The target is DNA primase.

Target sequence: MSNEWLALAQQLPVGGHAKHPHYCGDGRPLVVFHNETKWSAYCHRCGNFPPVFKPLPTLQERVEAAERERQVEQAVAVDTRPPQPAVYDMAEWPLEARVWLFKAGLSHDEVSRSGAYFHPPTRRVVFPVFEDGRLTFWQARRIFGTTAAKYLSQPGGRESTLPLFGGGSSIVLVEDLLSAYKIGTAGCKSLCLMGTKLLPIARAYLIKNPQPVGIWLDPDGPGRNAAAEIKNQLLMFGIESFDICTERDPKFHSKSEIRNVIGRIPVANDAKSEGLRQAASSGELASIGSTDRDHHHGLR

Starting minibinder sequence: MSEFERLAELIAADDDDSWIQEFLDVLGDLMGSGVSPEEIIAQLRQIFIKREGISPEDIEDKLDFVEKVLDDLFG

Predicted structure:
């Protein structure tokens, strides 16, 4: 009966919150929440109210809900079109989705400019990739729970997209779109691998557009192994690269830290001076068999 | 032990998936106990200052994150 805040919380979408007046005084000190498992409220004058938990589902209800979720997820996974409906206004997103992006240090304007949106049926944030103003890829990232796939990606899209962000004299390779986008907002150039493999389209780009290359994958076992493999692959094409290893994923660095890290990538003249003298590409160092490539590629 | 220390652990976590709900629950519990946004920031700052291997810039980024969440809840 005295839970007048409950009706207000129940009107919210899941993940929503709202401010309301409270009888304890002026203003709107009452904040109500609609979480996945409960409704809650707090008043900054009166303190917490006992939460109201949603009924625990029966085993059958959990099985049926899991099947419905699986079906929606599958429908998204097989469709080449970006998931609909799209909620672009972050104020309408669940708080959890906003908090996830806030931890990456992106502003509201930066999120808006990315074209990212929330997809309510799967409760995912969808990141579009644009090339020359045209949508070429999308990837939907899980926000809630840990059992569904972390990403749903446009079917077949990875092989035909080149997610480049920002600009600069160097290019850094990263695993995920959020990291790549954030590096772009820091004024640096990034290429997202959408995983840990250097796909043919990305490799062809690096061969055709030589720049100093940094490899900045996540600092876990798979990331470390992949960085070594990518470095070896690039070297086979005469592309030197600088392995960047930090304690945290790239997206968890400030923009200033990102600029500092990327500024340490050897510029072409430094890499050319050091690497080419070592690799022997001049006439005096013509003891290396196919010297033509090394001699002509004193570039980075 | 303290809810502030737990909050600091969740802020520092590099786990993409599991921390968000507990972070929001702990934050809500602190605010519902009458802890002001300013006190939350002050307590977290003291905890982060004492941690080895954390730069002043990293501390401010972590606090800026918490401020954005608090502004979203109260703004």
């Amino acid at each position: 009966m005295s839970n007048e805040w409950l009706a207000l919380a129940q009107q919210l979408p899941v993940g929503g919150h709202a401010k309301h007046p409270h009888y304890c005084g002026d203003g709107r000190p009452l904040v109500v929440f609609h979480n996945e498992t409960k409704w809650s409220a707090y008043c900054h004058r009166c303190g917490n109210f006992p939460p109201v938990f949603k009924p625990l589902p029966t085993l059958q209800e959990r099985v049926e809900a899991a099947e419905r979720e699986r079906q929606v997820e599958q429908a998204v996974a097989v469709d080449t079109r970006p998931p609909q409906p799209a909620v672009y206004d972050m104020a309408e997103w669940p708080l959890e989705a906003r908090v996830w992006l806030f931890k990456a240090g992106l502003s509201h304007d930066e999120v808006s400019r990315s074209g990212a949106y929330f997809h309510p049926p799967t409760r995912r944030v969808v990141f579009p990739v644009f090339e020359d103003g045209r949508l070429t890829f999308w990837q939907a990232r899980r926000i809630f729970g840990t059992t569904a796939a972390k990403y749903l990606s446009q079917p077949g899209g990875r092989e035909s997209t080149l997610p480049l962000f920002g600009g600069g004299s160097s290019i850094v390779l990263v695993e995920d779109l959020l990291s790549a986008y954030k590096i772009g907002t820091a004024g640096c150039k990034s290429l997202c691998l959408m995983g840990t493999k250097l796909l043919p389209i990305a490799r062809a780009y690096l061969i055709k557009n030589p720049q100093p290359v940094g490899i900045w994958l996540d600092p876990d076992g798979p990331g470390r192994n992949a960085a070594a493999e990518i470095k070896n692959q690039l070297l086979m094409f005469g592309i030197e690269s600088f392995d960047i290893c930090t304690e945290r994923d790239p997206k968890f660095h400030s923009k200033s830290e990102i600029r500092n890290v990327i500024g340490r990538i050897p510029v072409a003249n430094d890499a050319k001076s050091e690497g080419l003298r070592q690799a022997a590409s001049s006439g005096e160092l013509a003891s290396i068999g196919s010297t033509d490539r090394d001699h002509h590629h004193g570039l980075r | 032990m303290s809810e502030f220390e737990r909050l600091a652990e969740l802020i520092a976590a590099d786990d993409d998936d599991s921390w968000i709900q507990e972070f929001l629950d702990v934050l809500g519990d602190l605010m519902g106990s009458g802890v002001s946004p300013e006190e939350i920031i002050a307590q977290l700052r003291q905890i982060f200052i004492k941690r080895e291997g954390i730069s002043p810039e990293d501390i401010e980024d972590k606090l800026d994150f918490v401020e954005k969440v608090l502004d979203d809840l109260f703004g």

Every structure and binding outcome here is a prediction from a modeled interface, not a measurement.

## Mutant 1

Binder Asp16, in a loop, has no lasting target contact, while Gln21 in helix 2 grazes target Asn35 and Glu96. How do Asp16 to Trp and Gln21 to Gly fare against the reference, the best design so far and for now the starting sequence?

Result: The mutant underperforms in silico. Trp16 lies against target Val99, Trp100 and Lys103, but binder Trp19, Ile20 and Leu73 lose their packing with target Val99, Trp100 and His17, respectively. The new ring may compete for a surface its neighbors already cover, and glycine may loosen the helix.

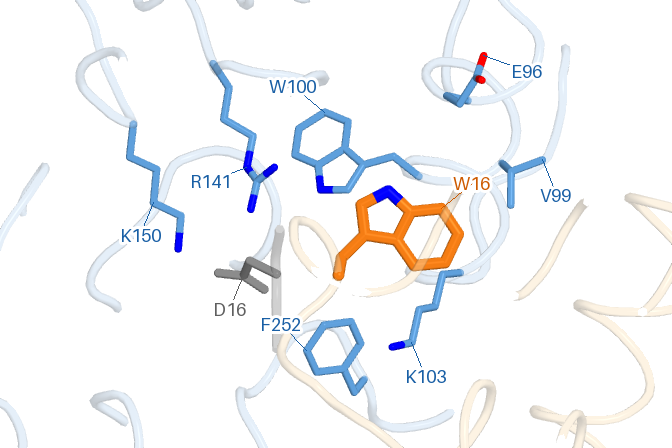
Asp16 to Trp, with the old side chain gray, the new one orange and target residues, including Val99, Trp100 and Lys103, blue. Only one of the repeated predictions is pictured each time, with dashes for its possible hydrogen bonds; the text goes by what most predictions agree on, which may be fewer bonds.

## Mutant 2

Binder loop residue Asp14 rests against target Phe252, and Phe23 in helix 2 against target Val99. What follows from Asp14 to Asn with Phe23 to Trp?

Result: The calculation disfavors the pair. Asn14 adds packing with target Arg248 and hydrogen bonds to Asp249, and binder Asp15 gains a backbone hydrogen bond to target Lys103. However, Trp23 has no stable partner, and binder Asp72 slips off target Phe102. The lost packing may outweigh the polar gains.

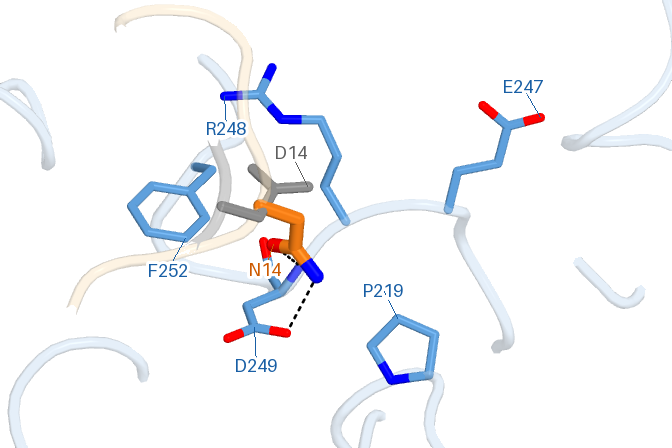
Asp14 to Asn, with target Arg248, Asp249 and Phe252.

## Mutant 3

Binder Leu73 in helix 4 touches target His17 and Phe33, while loop residue Asp16 has no regular partner. What is the effect of Asp16 to Gly and Leu73 to Gln?

Result: This mutant underperforms the reference in silico. Gln73 contacts target Phe33 and Leu95, and binder Asp17 loses its salt bridge to target Arg141. A polar amide probably suits that greasy patch poorly, and glycine may make the loop too mobile.

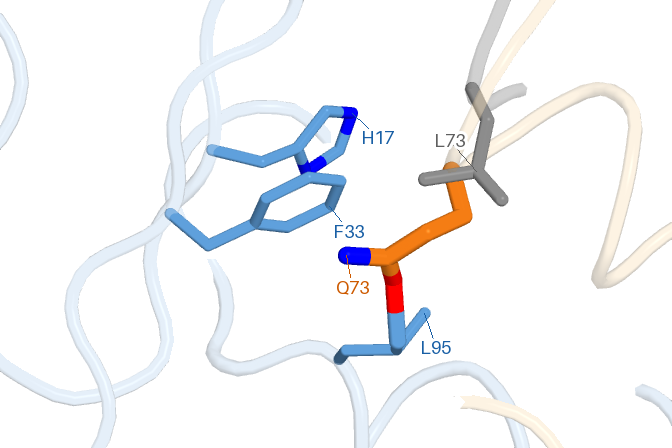
Leu73 to Gln, with target His17, Phe33 and Leu95.

## Mutant 4

Binder Phe65 in helix 4 sits against target Val99, Phe102 and Lys103. How does Phe65 to Leu fare alongside Asp16 to Asn, at the unengaged loop position?

Result: It is strongly disfavored by the calculation, which cannot place the binder reliably. There are no new contacts to interpret, but leucine may be too small to fill the aromatic ring's place.

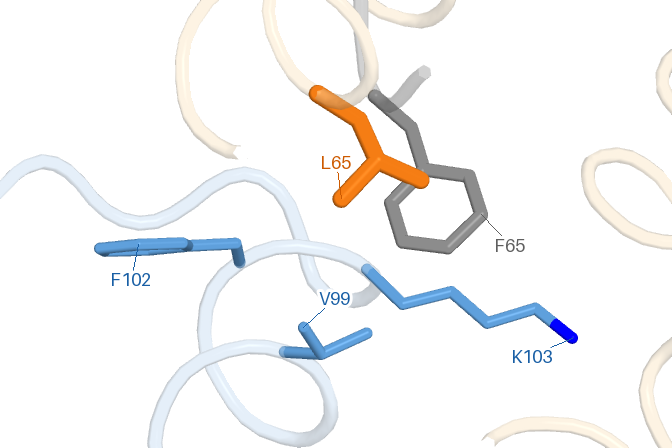
Phe65 to Leu, with target Val99, Phe102 and Lys103.

## Mutant 5

Binder Gly32 in helix 2 hydrogen-bonds to target Asn48, backbone to backbone. Binder Asp72 in helix 4 makes a backbone hydrogen bond to target His17, forms a salt bridge with Arg98 and touches Phe102. What happens with Gly32 to Leu and Asp72 to Tyr?

Result: The mutant underperforms by a wide margin in silico, and its docking is uncertain. Both edits add bulk where the binder's backbone approaches the target, so either could cause crowding.

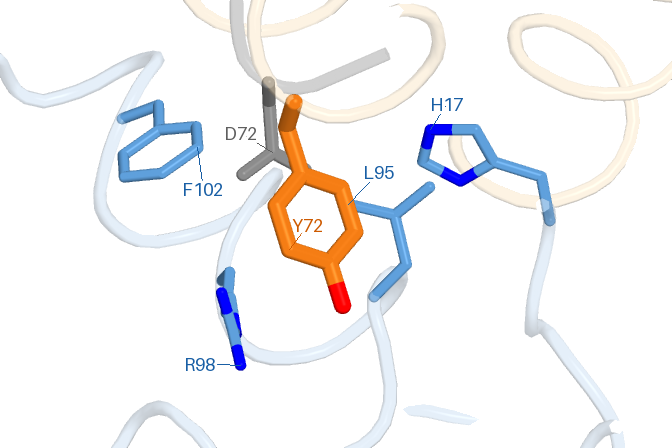
Asp72 to Tyr, with target His17, Arg98 and Phe102.

## Mutant 6

In binder helix 2, Leu24 nestles against target Leu95, Glu96 and Val99, and Gly28 just reaches target Asn48. How do Leu24 to Asp and Gly28 to Tyr compare with the reference?

Result: The calculation heavily disfavors them and yields no dependable complex. Aspartate would put a negative charge against hydrophobic side chains and the acidic target Glu96, a plausible penalty, though the large tyrosine may contribute.

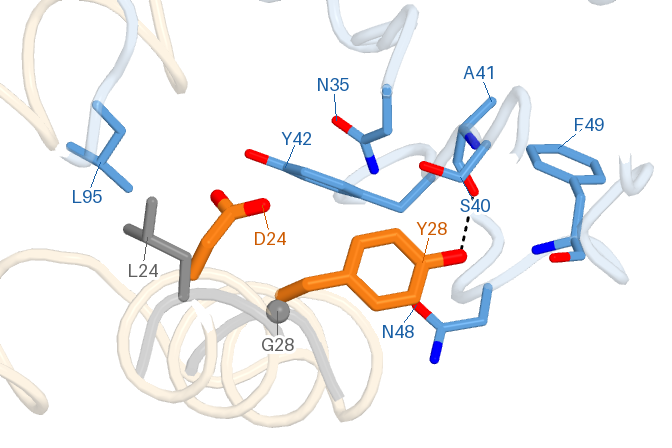
Gly28 to Tyr and Leu24 to Asp, with target Tyr42, Asn48 and Leu95.

## Mutant 7

Target Lys103 is brushed by binder Leu10 in helix 1 and hydrogen-bonded by the backbone of binder Ala13 in the following loop. What do Leu10 to Glu and Ala13 to Glu do?

Result: They greatly underperform in silico, leaving the binder's position unresolved. Although glutamate can pair with lysine, more negative charge near the binder's run of aspartates may distort the loop, or losing leucine may weaken the fold.

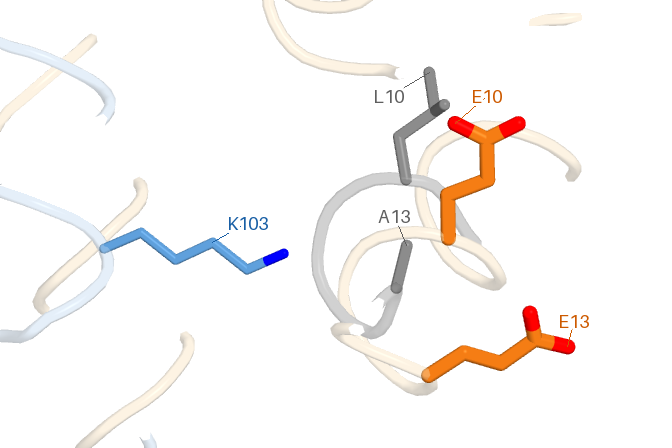
Ala13 to Glu and Leu10 to Glu near target Lys103, with the mutant overlaid on the reference pose.

## Mutant 8

Binder Phe23 in helix 2 contacts target Val99, whereas Asp16 in the loop holds nothing steadily. What comes of Asp16 to Ser with Phe23 to Met?

Result: The pair is sharply disfavored by the calculation, and no trustworthy arrangement emerges. Both tryptophan and methionine at position 23 now appear in losing mutants, suggesting that phenylalanine's shape matters, although neither edit is tested alone.

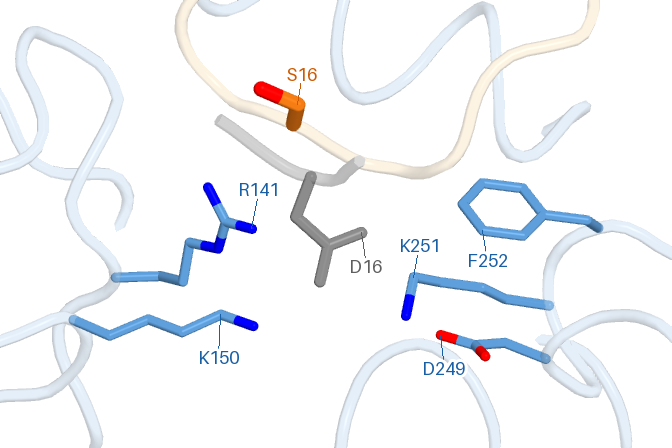
Asp16 to Ser, overlaid on the reference pose, with target Arg141, Lys150 and Phe252.

## Mutant 9

Binder loop residue Asp17 forms salt bridges with target Arg141 and Arg142, and Ile20 in helix 2 presses against target Glu96, Val99 and Trp100. How does the design respond to Asp17 to Trp and Ile20 to His?

Result: It underperforms severely in silico. Trp17 trades the salt bridges for packing with target Arg141 and Ile143, His20 retains only target Glu96, and binder Asp61 leaves target Ser254. Losing hydrophobic contact at position 20 is a likely cost, though the edits cannot be separated.

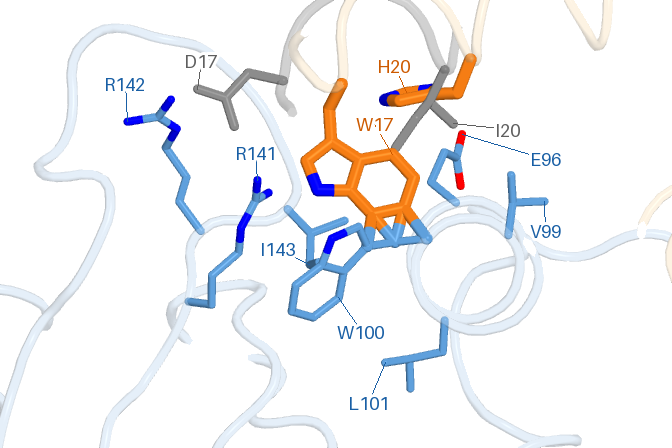
Asp17 to Trp and Ile20 to His, with target Glu96, Val99, Trp100, Arg141 and Ile143.

## Mutant 10

Binder Asp58 in helix 4 pairs its charge with target Arg248, while binder Ile20 touches target Glu96, Val99 and Trp100. Where do Ile20 to Leu and Asp58 to Lys leave the design?

Result: The calculation strongly disfavors this mutant and finds no convincing placement. Lysine probably turns attraction to target Arg248 into repulsion, and leucine's different branching may also fit less well.

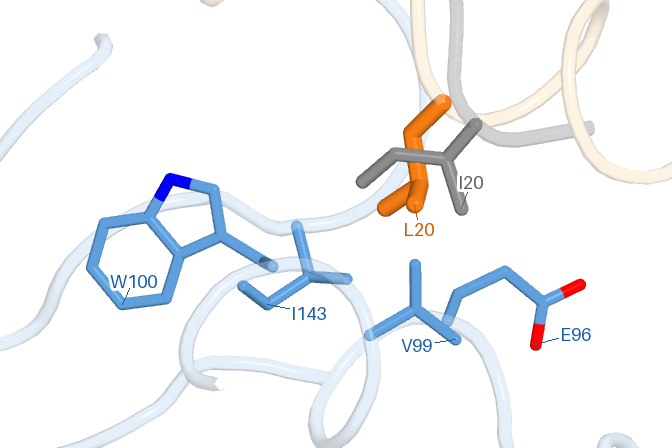
Ile20 to Leu, with target Glu96, Val99 and Trp100.

## Mutant 11

Binder Gly28 in helix 2 skims target Asn48, and Asp72 in helix 4 engages target His17, Arg98 and Phe102. What is the outcome of Gly28 to Asn with Asp72 to Ala?

Result: The mutant outperforms in silico and becomes the reference, carrying both edits forward. Asn28 settles against target Phe33 and Tyr42. Ala72 keeps the backbone hydrogen bond to target His17 but gives up the Arg98 salt bridge and Phe102 packing. The new contact with aromatic rings may more than repay those losses, and alanine may steady the helix.

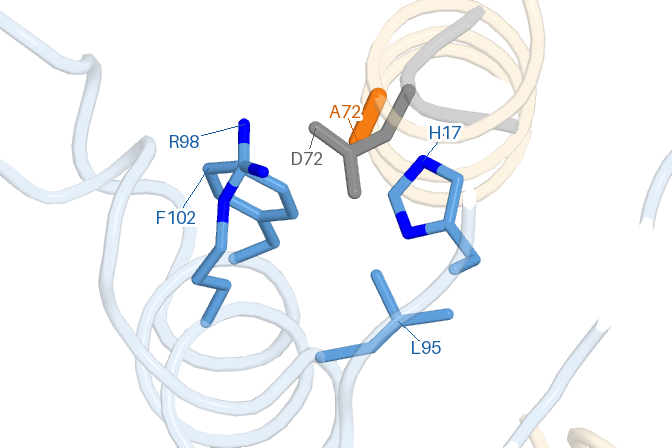
Asp72 to Ala, with target His17, Arg98 and Phe102.

## Mutant 12

Binder Ala12 in helix 1 lightly touches target Lys103, and Phe65 in helix 4 covers target Val99, Phe102 and Lys103. How do Ala12 to Glu and Phe65 to Trp fare?

Result: They are disfavored by the calculation. Glu12 still only grazes target Lys103, and Trp65 loses target Val99. Binder Asp14 gains a salt bridge to target Arg248, while binder Asp25 and Asp58 lose theirs to target Lys38 and Arg248, respectively. The larger ring may shift how the binder sits.

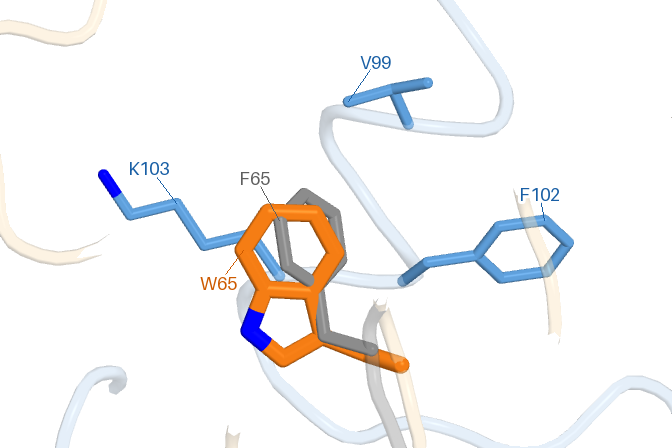
Phe65 to Trp, with target Val99, Phe102 and Lys103.

## Mutant 13

In the binder's loop, Asp17 pairs with target Arg141 and Arg142, and in helix 4, Lys68 leans on target Phe102. What happens with Asp17 to Ile and Lys68 to Arg?

Result: The calculation favors the pair, and both edits enter the reference. Ile17 exchanges the salt bridges for contact with target Ile143. Arg68 stays on target Phe102 and adds a hydrogen bond to the backbone of Gly105. Binder Asp16 also no longer sits near the like-charged target Asp249. Any of these changes could contribute.

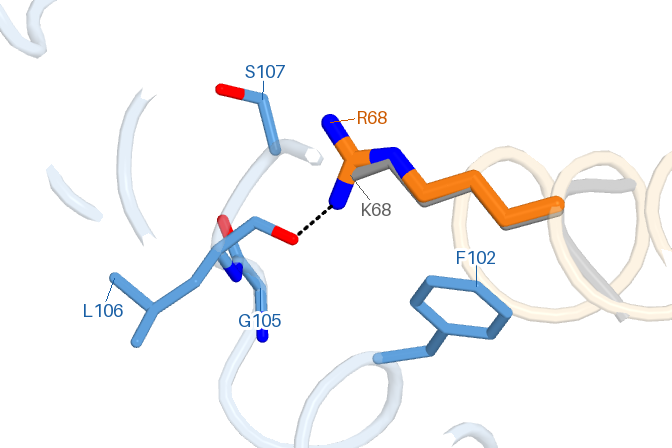
Lys68 to Arg, with target Phe102, Gly105 and Ser107.

## Mutant 14

Near the end of binder helix 4, Leu73 now touches target His17, Phe33 and Leu95. Binder Phe74 lies against target Tyr42 and His44, with a backbone hydrogen bond to Lys19. What do Leu73 to Ile and Phe74 to Leu bring?

Result: This mutant outperforms the reference in silico, so both edits are kept. Ile73 retains target Phe33 and Leu95, while Leu74 retains only the backbone bond to target Lys19. The contacts, which only diminish, do not explain the gain.

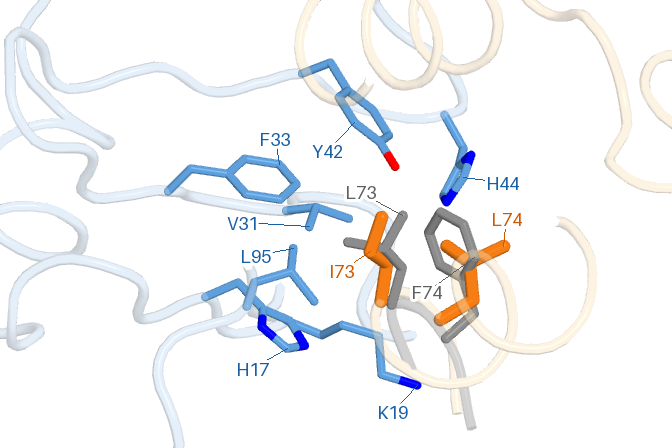
Leu73 to Ile and Phe74 to Leu, with target Lys19, Phe33, Tyr42 and Leu95.

## What the predictions favor

Mutant 14 is the best overall and far outperforms the starting design in silico. It carries Asp17 to Ile, Gly28 to Asn, Lys68 to Arg, Asp72 to Ala, Leu73 to Ile and Phe74 to Leu.

Final sequence: MSEFERLAELIAADDDISWIQEFLDVLNDLMGSGVSPEEIIAQLRQIFIKREGISPEDIEDKLDFVERVLDAILG

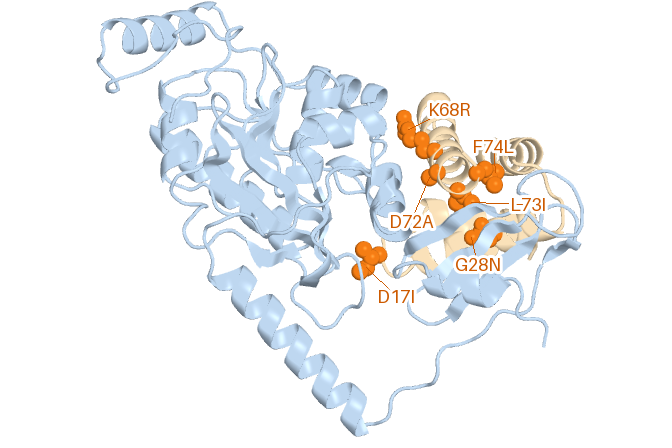
The final complex, with the target pale blue, the binder pale orange and side chains that differ from the start as orange spheres.

Because every mutant pairs two edits, preferences at single positions are inferences. The predictions favor a closely fitted hydrophobic face over the target helix bearing Leu95, Val99, Trp100, Phe102 and Lys103. Binder Trp19, Ile20, Phe23, Leu24, Phe65 and Val69 supply it, all touching target Val99. Shape appears to matter, with phenylalanine preferred at 23 and 65, isoleucine at 20 and leucine at 24.

Around this core, the favored binder places Ile17 against target Ile143 and Phe144, a modest amide at 28 against target Phe33 and Tyr42, and arginine at 68 against target Phe102 and Ser107. It keeps small residues at 32 and 72, where its backbone forms hydrogen bonds, and aliphatic ones at 73 and 74. Its aspartates at 16, 25 and 58 pair with target Arg141, Lys38 and Arg248, respectively.

In the binder, the predictions argue against polar side chains at 20, 24 and 73, resized side chains at 23 and 65, and bulky ones at 28, 32 and 72. They also discourage extra acids around the end of helix 1 and a positive charge facing target Arg248.